# A nanobody and an isomerase, one side chain at a time

Let us begin with a tryptophan. It sat on a helix of our target, 5-carboxymethyl-2-hydroxymuconate delta isomerase from Streptomycetaceae, and it was the bulkiest residue in a site built from helices and loops. Facing it was a nanobody.

Here is the target: MPHITVDYSPQLADAFDRPGFVRELHPLVREWVASRGVCKTFFRPAAETWVDASDGQLVAFVHIAIGLLPGRPEGLKARLSEEVLRLLDKHLRPVLGREVVRSAEVRDLTASYRLRTGW

And here is the starting nanobody: EVQLVESGGGVVQPGRSLRLSCAASGFAVRDYYMHWVRQAPGKGLEWIGNIYPSGRTNYNPSLKSLVTISRDDSTNTLYLQMNSLRAEDTAIYYCARGRPGEASPDIEYFDYWGKGTLVTVSS

Predicted structure:
Amino acid sequence: MPHITVDYSPQLADAFDRPGFVRELHPLVREWVASRGVCKTFFRPAAETWVDASDGQLVAFVHIAIGLLPGRPEGLKARLSEEVLRLLDKHLRPVLGREVVRSAEVRDLTASYRLRTGW
Amino acid sequence: EVQLVESGGGVVQPGRSLRLSCAASGFAVRDYYMHWVRQAPGKGLEWIGNIYPSGRTNYNPSLKSLVTISRDDSTNTLYLQMNSLRAEDTAIYYCARGRPGEASPDIEYFDYWGKGTLVTVSS
């Protein structure tokens, strides 16, 4: 039941091929963690950004958080984060004159997590 | 506290055999569906097989002729015997516990995992 959020600087919108990224991200995550559940991704353009001393005009970011059912080893989660960053770089065009900070993490969903599908 | 500790990994030559161990504590292995899973470099998780509380074993069809799962209830230890090892068997090998009463090989629902043991098959 992967639950994925992507926070990103809105000035990246033209450089970030989000549909292409998701098309590859979901199979990657499913295979990596052997998930048969619904994989969901939420793209959230940040309303306001600051990166270090900048108001976000010269430095942009993308942060990816992958929520999984608990139990998987930390080494496996760390390697998945690295693979997700590699995939991001295939779908994020460099922006001249702008630094882009990229990060990823894998988290355990809490025991209270519930999912319903269909209607 | 539930813990699983794999051991027996290392560098081996192709064609050799290797037995991995999984020492369990905090529960009795005979009461659960116990699983072996591996991850080759740059690949996803691959289910190898399990052993039922009854002692019945089931295997991934692609690996069935190469592996044998057993356990020793008196030492609370799970084993994976691997034969005729090939370079493609290079992986981190994990033991994992299935949820109570759940036989399914659905890796997503395994509740406790060891940290894994690395097997490298190299000439």

Every verdict on binding came from a prediction about the interface, so structures and outcomes alike were computed, not measured. Numbering runs sequentially along each chain and follows no antibody scheme.

In the nanobody's framework, Gln39 rested against that target tryptophan, Trp32, and Tyr94 against Pro73, and both hydrogen-bonded to target Arg79. Binder Leu45 made a backbone hydrogen bond with Glu31 and leaned on Val33 and Leu76, while binder Trp113 covered Gly71, Arg72 and Pro73. From the third binding loop, CDR3, Ile107, Glu108 and Tyr109 met the target's loops.

Each candidate carried one mutation in the nanobody and was compared with the template, meaning the best design up to that point.

## p.Tyr109His

The first candidate, p.Tyr109His in CDR3, was predicted to weaken binding greatly. The tyrosine had lain against target Leu69, and the histidine variant could not be placed reliably. A smaller, more polar ring was probably a poor partner for leucine. Tyr109 stayed.

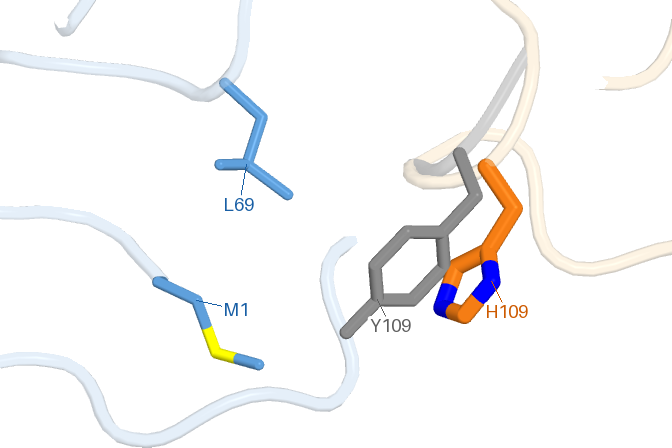
The p.Tyr109His variant laid onto the template's pose, with the old side chain gray, the new one orange, and target Met1 and Leu69 blue. Dashes in these pictures mark polar contacts in a single prediction; the description keeps to bonds found in a majority of the models.

## p.Glu108His

With p.Glu108His, predicted affinity was far lower. The glutamate had hydrogen-bonded to target Ser35 and the backbone of Met1 and Arg36, while nestling against Ser35 and Leu69. Histidine gave no dependable pose, perhaps because its ring could not accept hydrogen bonds as a carboxylate does.

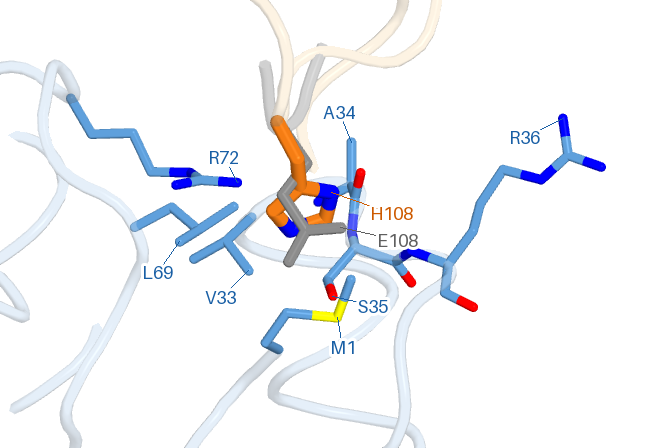
The p.Glu108His variant on the template's pose, near target Met1, Ser35 and Arg36.

## p.Tyr109Asn

Next came p.Tyr109Asn, which underperformed badly in silico. The nanobody's placement became uncertain. Asparagine, like histidine, offered less nonpolar surface than tyrosine, which suggested that target Leu69 needed a broad face to lie against.

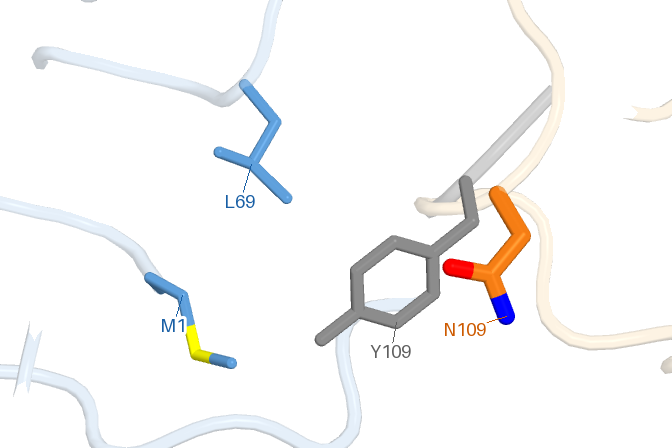
The p.Tyr109Asn variant on the template's pose, beside target Met1 and Leu69.

## p.Glu108Met

After p.Glu108Met, the modelled interaction got much weaker. No trustworthy arrangement emerged. Methionine had roughly glutamate's reach but presumably could not replace its hydrogen bonds around target Ser35, so length alone seemed insufficient.

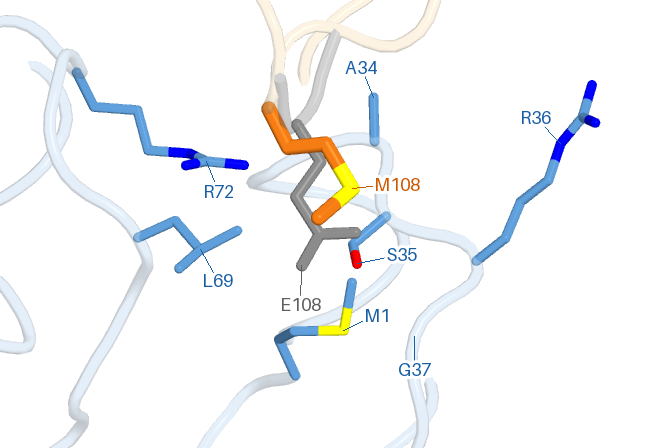
The p.Glu108Met mutation among target Met1, Ser35, Arg36 and Leu69.

## p.Phe110Tyr

Further along CDR3, p.Phe110Tyr was expected to reduce affinity. Phenylalanine had only grazed target Pro70 and Gly71, yet adding a hydroxyl left the pose in doubt. Such faint contacts did not explain the loss.

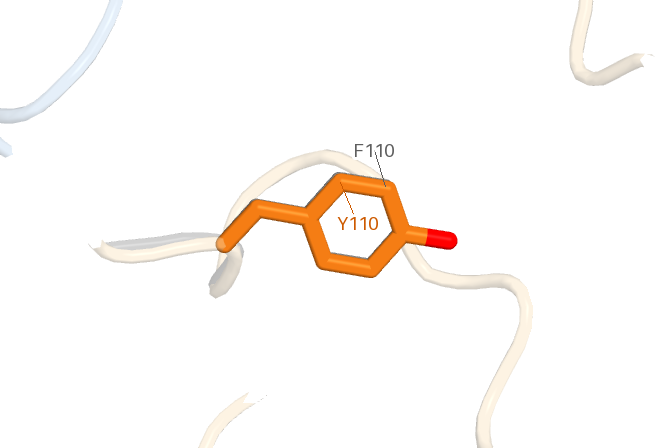
The p.Phe110Tyr mutation, with no target residue close enough to be drawn.

## p.Phe110Met

At the same position, p.Phe110Met underperformed in silico. A flexible chain replaced the ring that had skimmed target Pro70 and Gly71, and the binding mode was unresolved. Perhaps phenylalanine helped to shape CDR3 itself. The starting design remained the template.

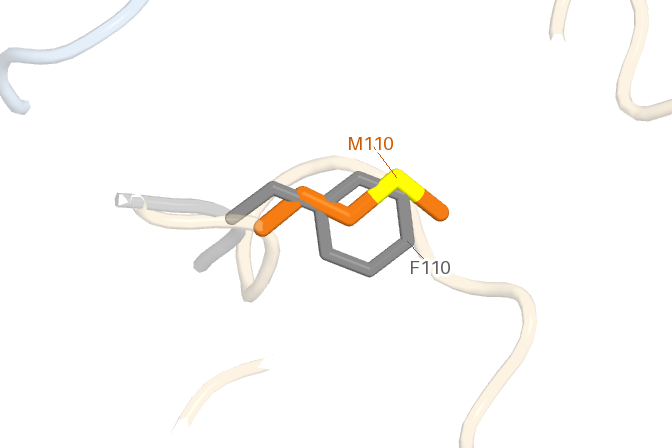
The p.Phe110Met mutation, with no target residue in drawing range.

## p.Ile107Met

The p.Ile107Met candidate was predicted to strengthen binding. Both the old and new CDR3 side chains sat against target Ala34, so the contacts alone did not account for the gain. Unbranched methionine may have settled more comfortably over alanine's small methyl group. This candidate became the template.

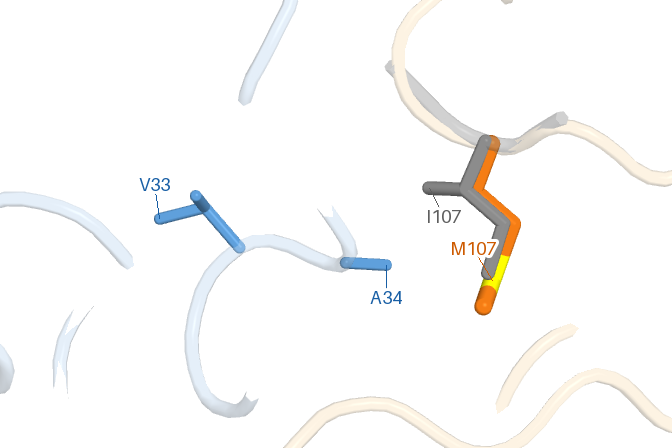
The p.Ile107Met mutation beside target Val33 and Ala34.

## p.Met107Pro

On that template, p.Met107Pro lowered predicted affinity sharply. Where methionine had covered target Ala34, proline yielded no credible pose. Its short ring, which restricts the backbone, may have both cost reach and distorted the loop.

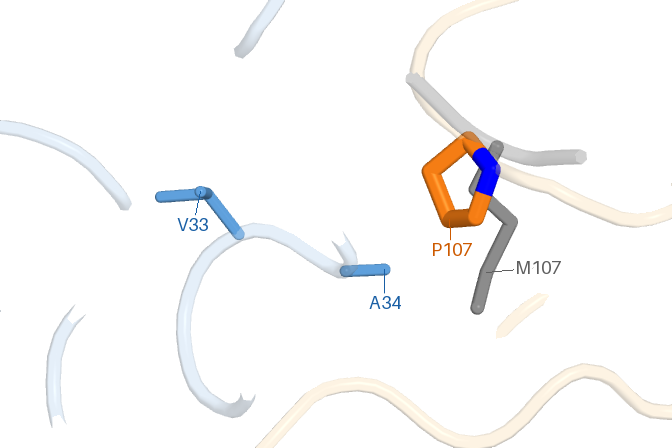
The p.Met107Pro variant on the template's pose, beside target Val33 and Ala34.

## p.Asp106Thr

One step back in CDR3, p.Asp106Thr made the modelled interaction far weaker. Aspartate had merely brushed target Ala34 and Arg36, but with threonine the complex was poorly defined. A negative charge near Arg36 might have mattered, although no salt bridge was seen there.

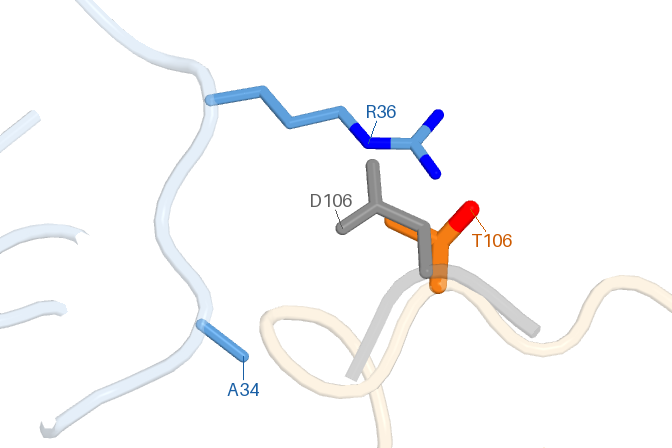
The p.Asp106Thr mutation near target Ala34 and Arg36.

## p.Glu108Ser

Then came p.Glu108Ser, expected to reduce affinity steeply. The nanobody found no reliable position. Serine can form hydrogen bonds, but without a carboxylate it probably could not engage target Ser35 and the nearby backbone together.

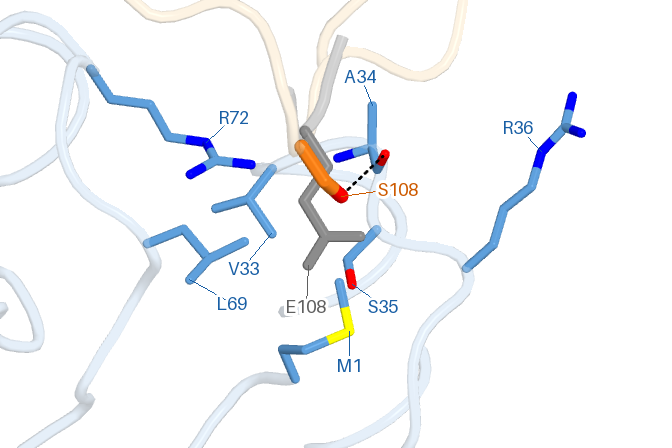
The p.Glu108Ser mutation among target Met1, Ser35, Arg36 and Leu69.

## p.Phe110Asp

Predicted affinity was much lower for p.Phe110Asp. The light touch on target Pro70 and Gly71 gave way to an uncertain pose. This loss was larger than those with tyrosine or methionine, which fitted a role for hydrophobic bulk in supporting the loop.

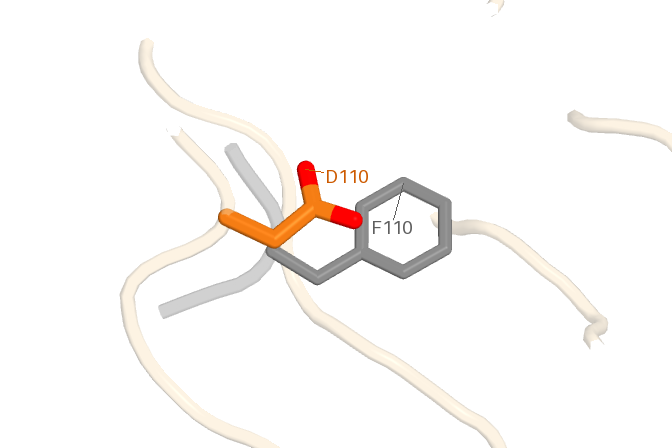
The p.Phe110Asp mutation, with no target residue near enough to appear.

## p.Glu108Asp

With p.Glu108Asp, the modelled interaction got stronger. Aspartate kept the hydrogen bonds to target Ser35 and the Arg36 backbone, along with the packing against Ser35 and Leu69. It gave up the bond to Met1 and formed a salt bridge with target Arg72. Elsewhere, binder Leu45 gained a backbone hydrogen bond with our tryptophan, Trp32.

Notice how small the change was: the same charge on a chain one carbon shorter. That apparently put the carboxylate where it could serve both target loops. The template now carried Met107 and Asp108.

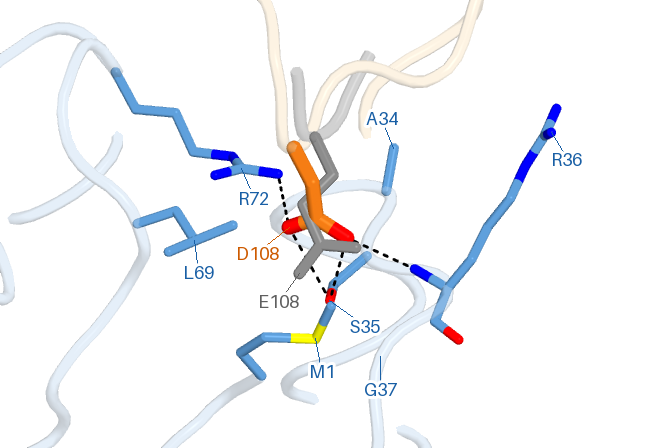
The p.Glu108Asp mutation among target Met1, Ser35, Arg36, Leu69 and Arg72.

## p.Asp108Gln

The p.Asp108Gln candidate underperformed by a wide margin in silico. Its pose could not be trusted. A neutral amide could not reproduce aspartate's salt bridge with target Arg72, and polarity without charge again appeared inadequate.

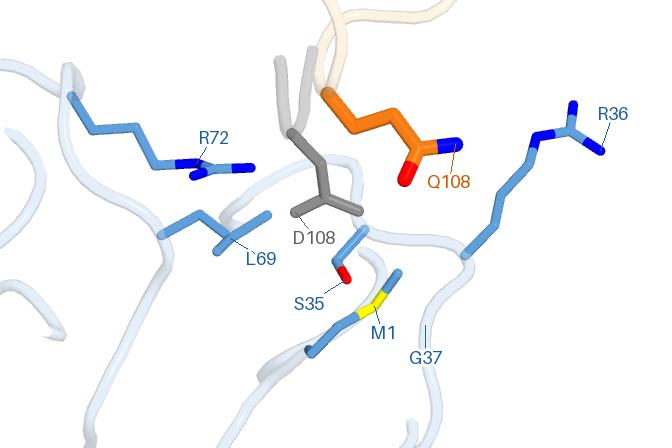
The p.Asp108Gln mutation near target Ser35, Arg36 and Arg72.

## p.Asp108Ile

For p.Asp108Ile, the prediction was much weaker binding. No convincing complex formed in the model. Isoleucine offered neither hydrogen bonds for target Ser35 nor a charge for Arg72, and any packing against Leu69 seemingly could not compensate.

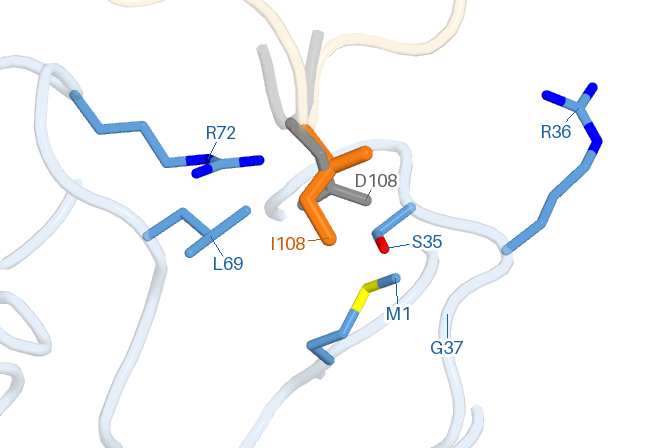
The p.Asp108Ile mutation near target Ser35, Leu69 and Arg72.

## p.Met107Trp

Back at the neighbouring position, p.Met107Trp was expected to reduce affinity severely. Methionine had fitted against target Ala34, whereas tryptophan left the placement unsettled. Its rigid double ring was probably too bulky for the spot.

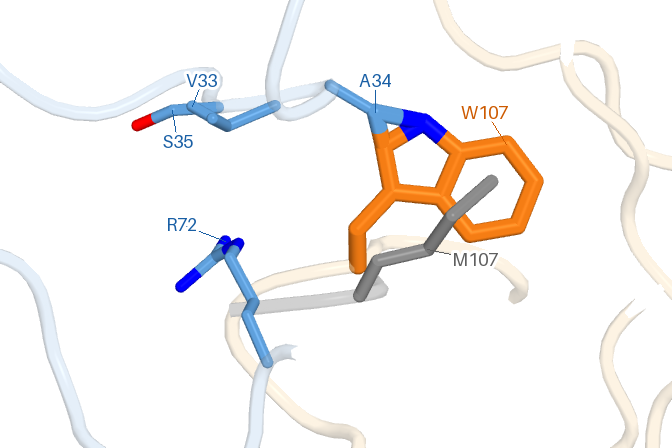
The p.Met107Trp mutation with target Val33, Ala34, Ser35 and Arg72.

## p.Met107Gln

The p.Met107Gln mutation was predicted to weaken binding greatly. The pose shifted, and residue 107 traded its packing against target Ala34 for a backbone hydrogen bond with Arg36. Binder Asp106 now touched target Met1 and bonded to its backbone, while binder Leu45 leaned on Trp32 but lost its backbone bond there. Binder Asp108 lost its packing against Ser35 and its bond to the Arg36 backbone.

Glutamine is about methionine's size, so nonpolar character seemed important here. The new contacts apparently did not repay those lost.

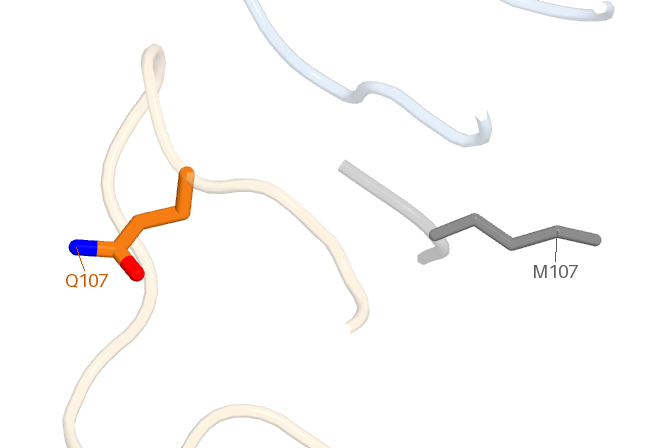
The p.Met107Gln mutation with the old binder laid onto the new pose and no target residue close enough to be drawn.

## p.Met107Asp

With p.Met107Asp, predicted affinity was lower. Again the nanobody moved, exchanging contact with target Ala34 for a backbone bond with Arg36, and binder Asp106 made the same new contacts with Met1. Binder Leu45 rested on Trp32 but lost its backbone bond there and its contact with Leu76, while binder Asp108 no longer nestled against Ser35.

A nonpolar residue at 107 thus appeared to help hold the pose, though the contacts did not reveal why aspartate cost less than glutamine. Met107 stayed.

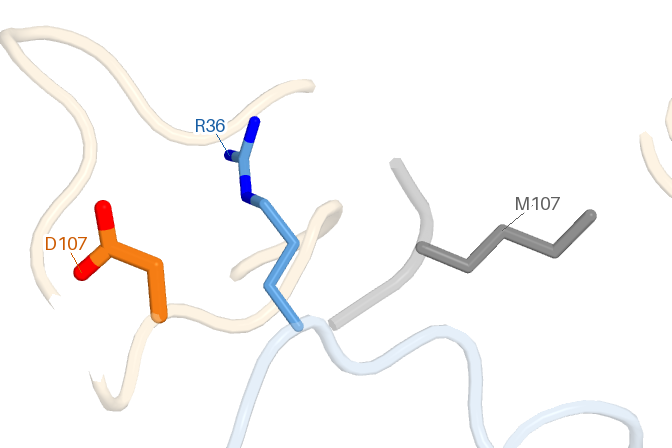
The p.Met107Asp mutation near target Arg36, with the old binder laid onto the new pose.

## p.Asp111Thr

The p.Asp111Thr candidate outperformed the template in silico. This CDR3 aspartate had made only glancing contact with target Gly71, and threonine touched Pro70 and Gly71 just as lightly. Removing a charge at the rim may have helped, but the contacts offered no clear explanation. The mutation was kept.

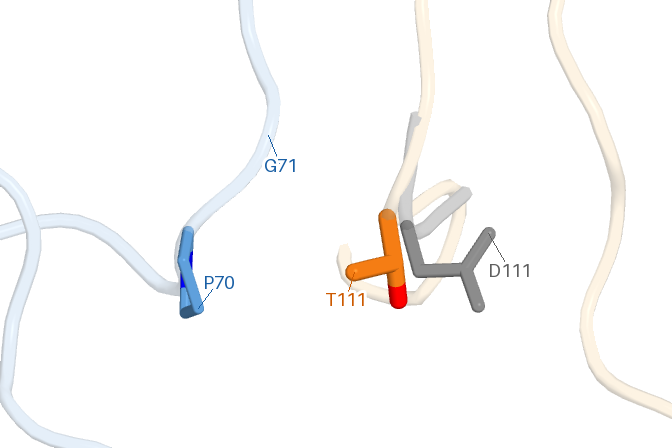
The p.Asp111Thr mutation beside target Pro70 and Gly71.

## The whole complex

The best design of the series combined p.Ile107Met, p.Glu108Asp and p.Asp111Thr. Its predicted affinity was far higher than that of the start, and its interface was modelled with confidence.

Its sequence was: EVQLVESGGGVVQPGRSLRLSCAASGFAVRDYYMHWVRQAPGKGLEWIGNIYPSGRTNYNPSLKSLVTISRDDSTNTLYLQMNSLRAEDTAIYYCARGRPGEASPDMDYFTYWGKGTLVTVSS

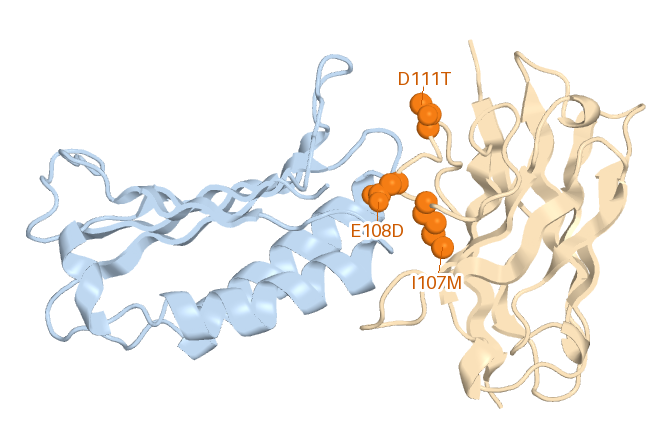
The whole final complex, with the target pale blue, the binder pale orange, and the side chains that differ from the start as orange spheres.

So what did this target want from a binder? The predictions favored a design whose framework carried much of the interface: Gln39 and Tyr94 as hydrogen-bond partners for target Arg79, Trp113 as a broad ring over Gly71 to Pro73, and Leu45 against Val33, Ala34 and Leu76, with its backbone bonded to Glu31 and Trp32.

In CDR3, they favored an acid at 108, preferably aspartate, linking target Ser35 and the Arg36 backbone with Arg72. Beside it, they preferred a flexible, medium-sized nonpolar chain at 107, methionine, over target Ala34, and tyrosine at 109 against Met1 and Leu69. Around these they favored aspartate at 106 against target Arg36, phenylalanine at 110 and threonine at 111.

The predictions argued against removing the acid at 108 or 106, putting a smaller polar residue at 109, or giving 107 a polar, very bulky or backbone-restricting residue. They also argued against replacing Phe110, a reminder that a residue making little contact with the target is not necessarily free to change.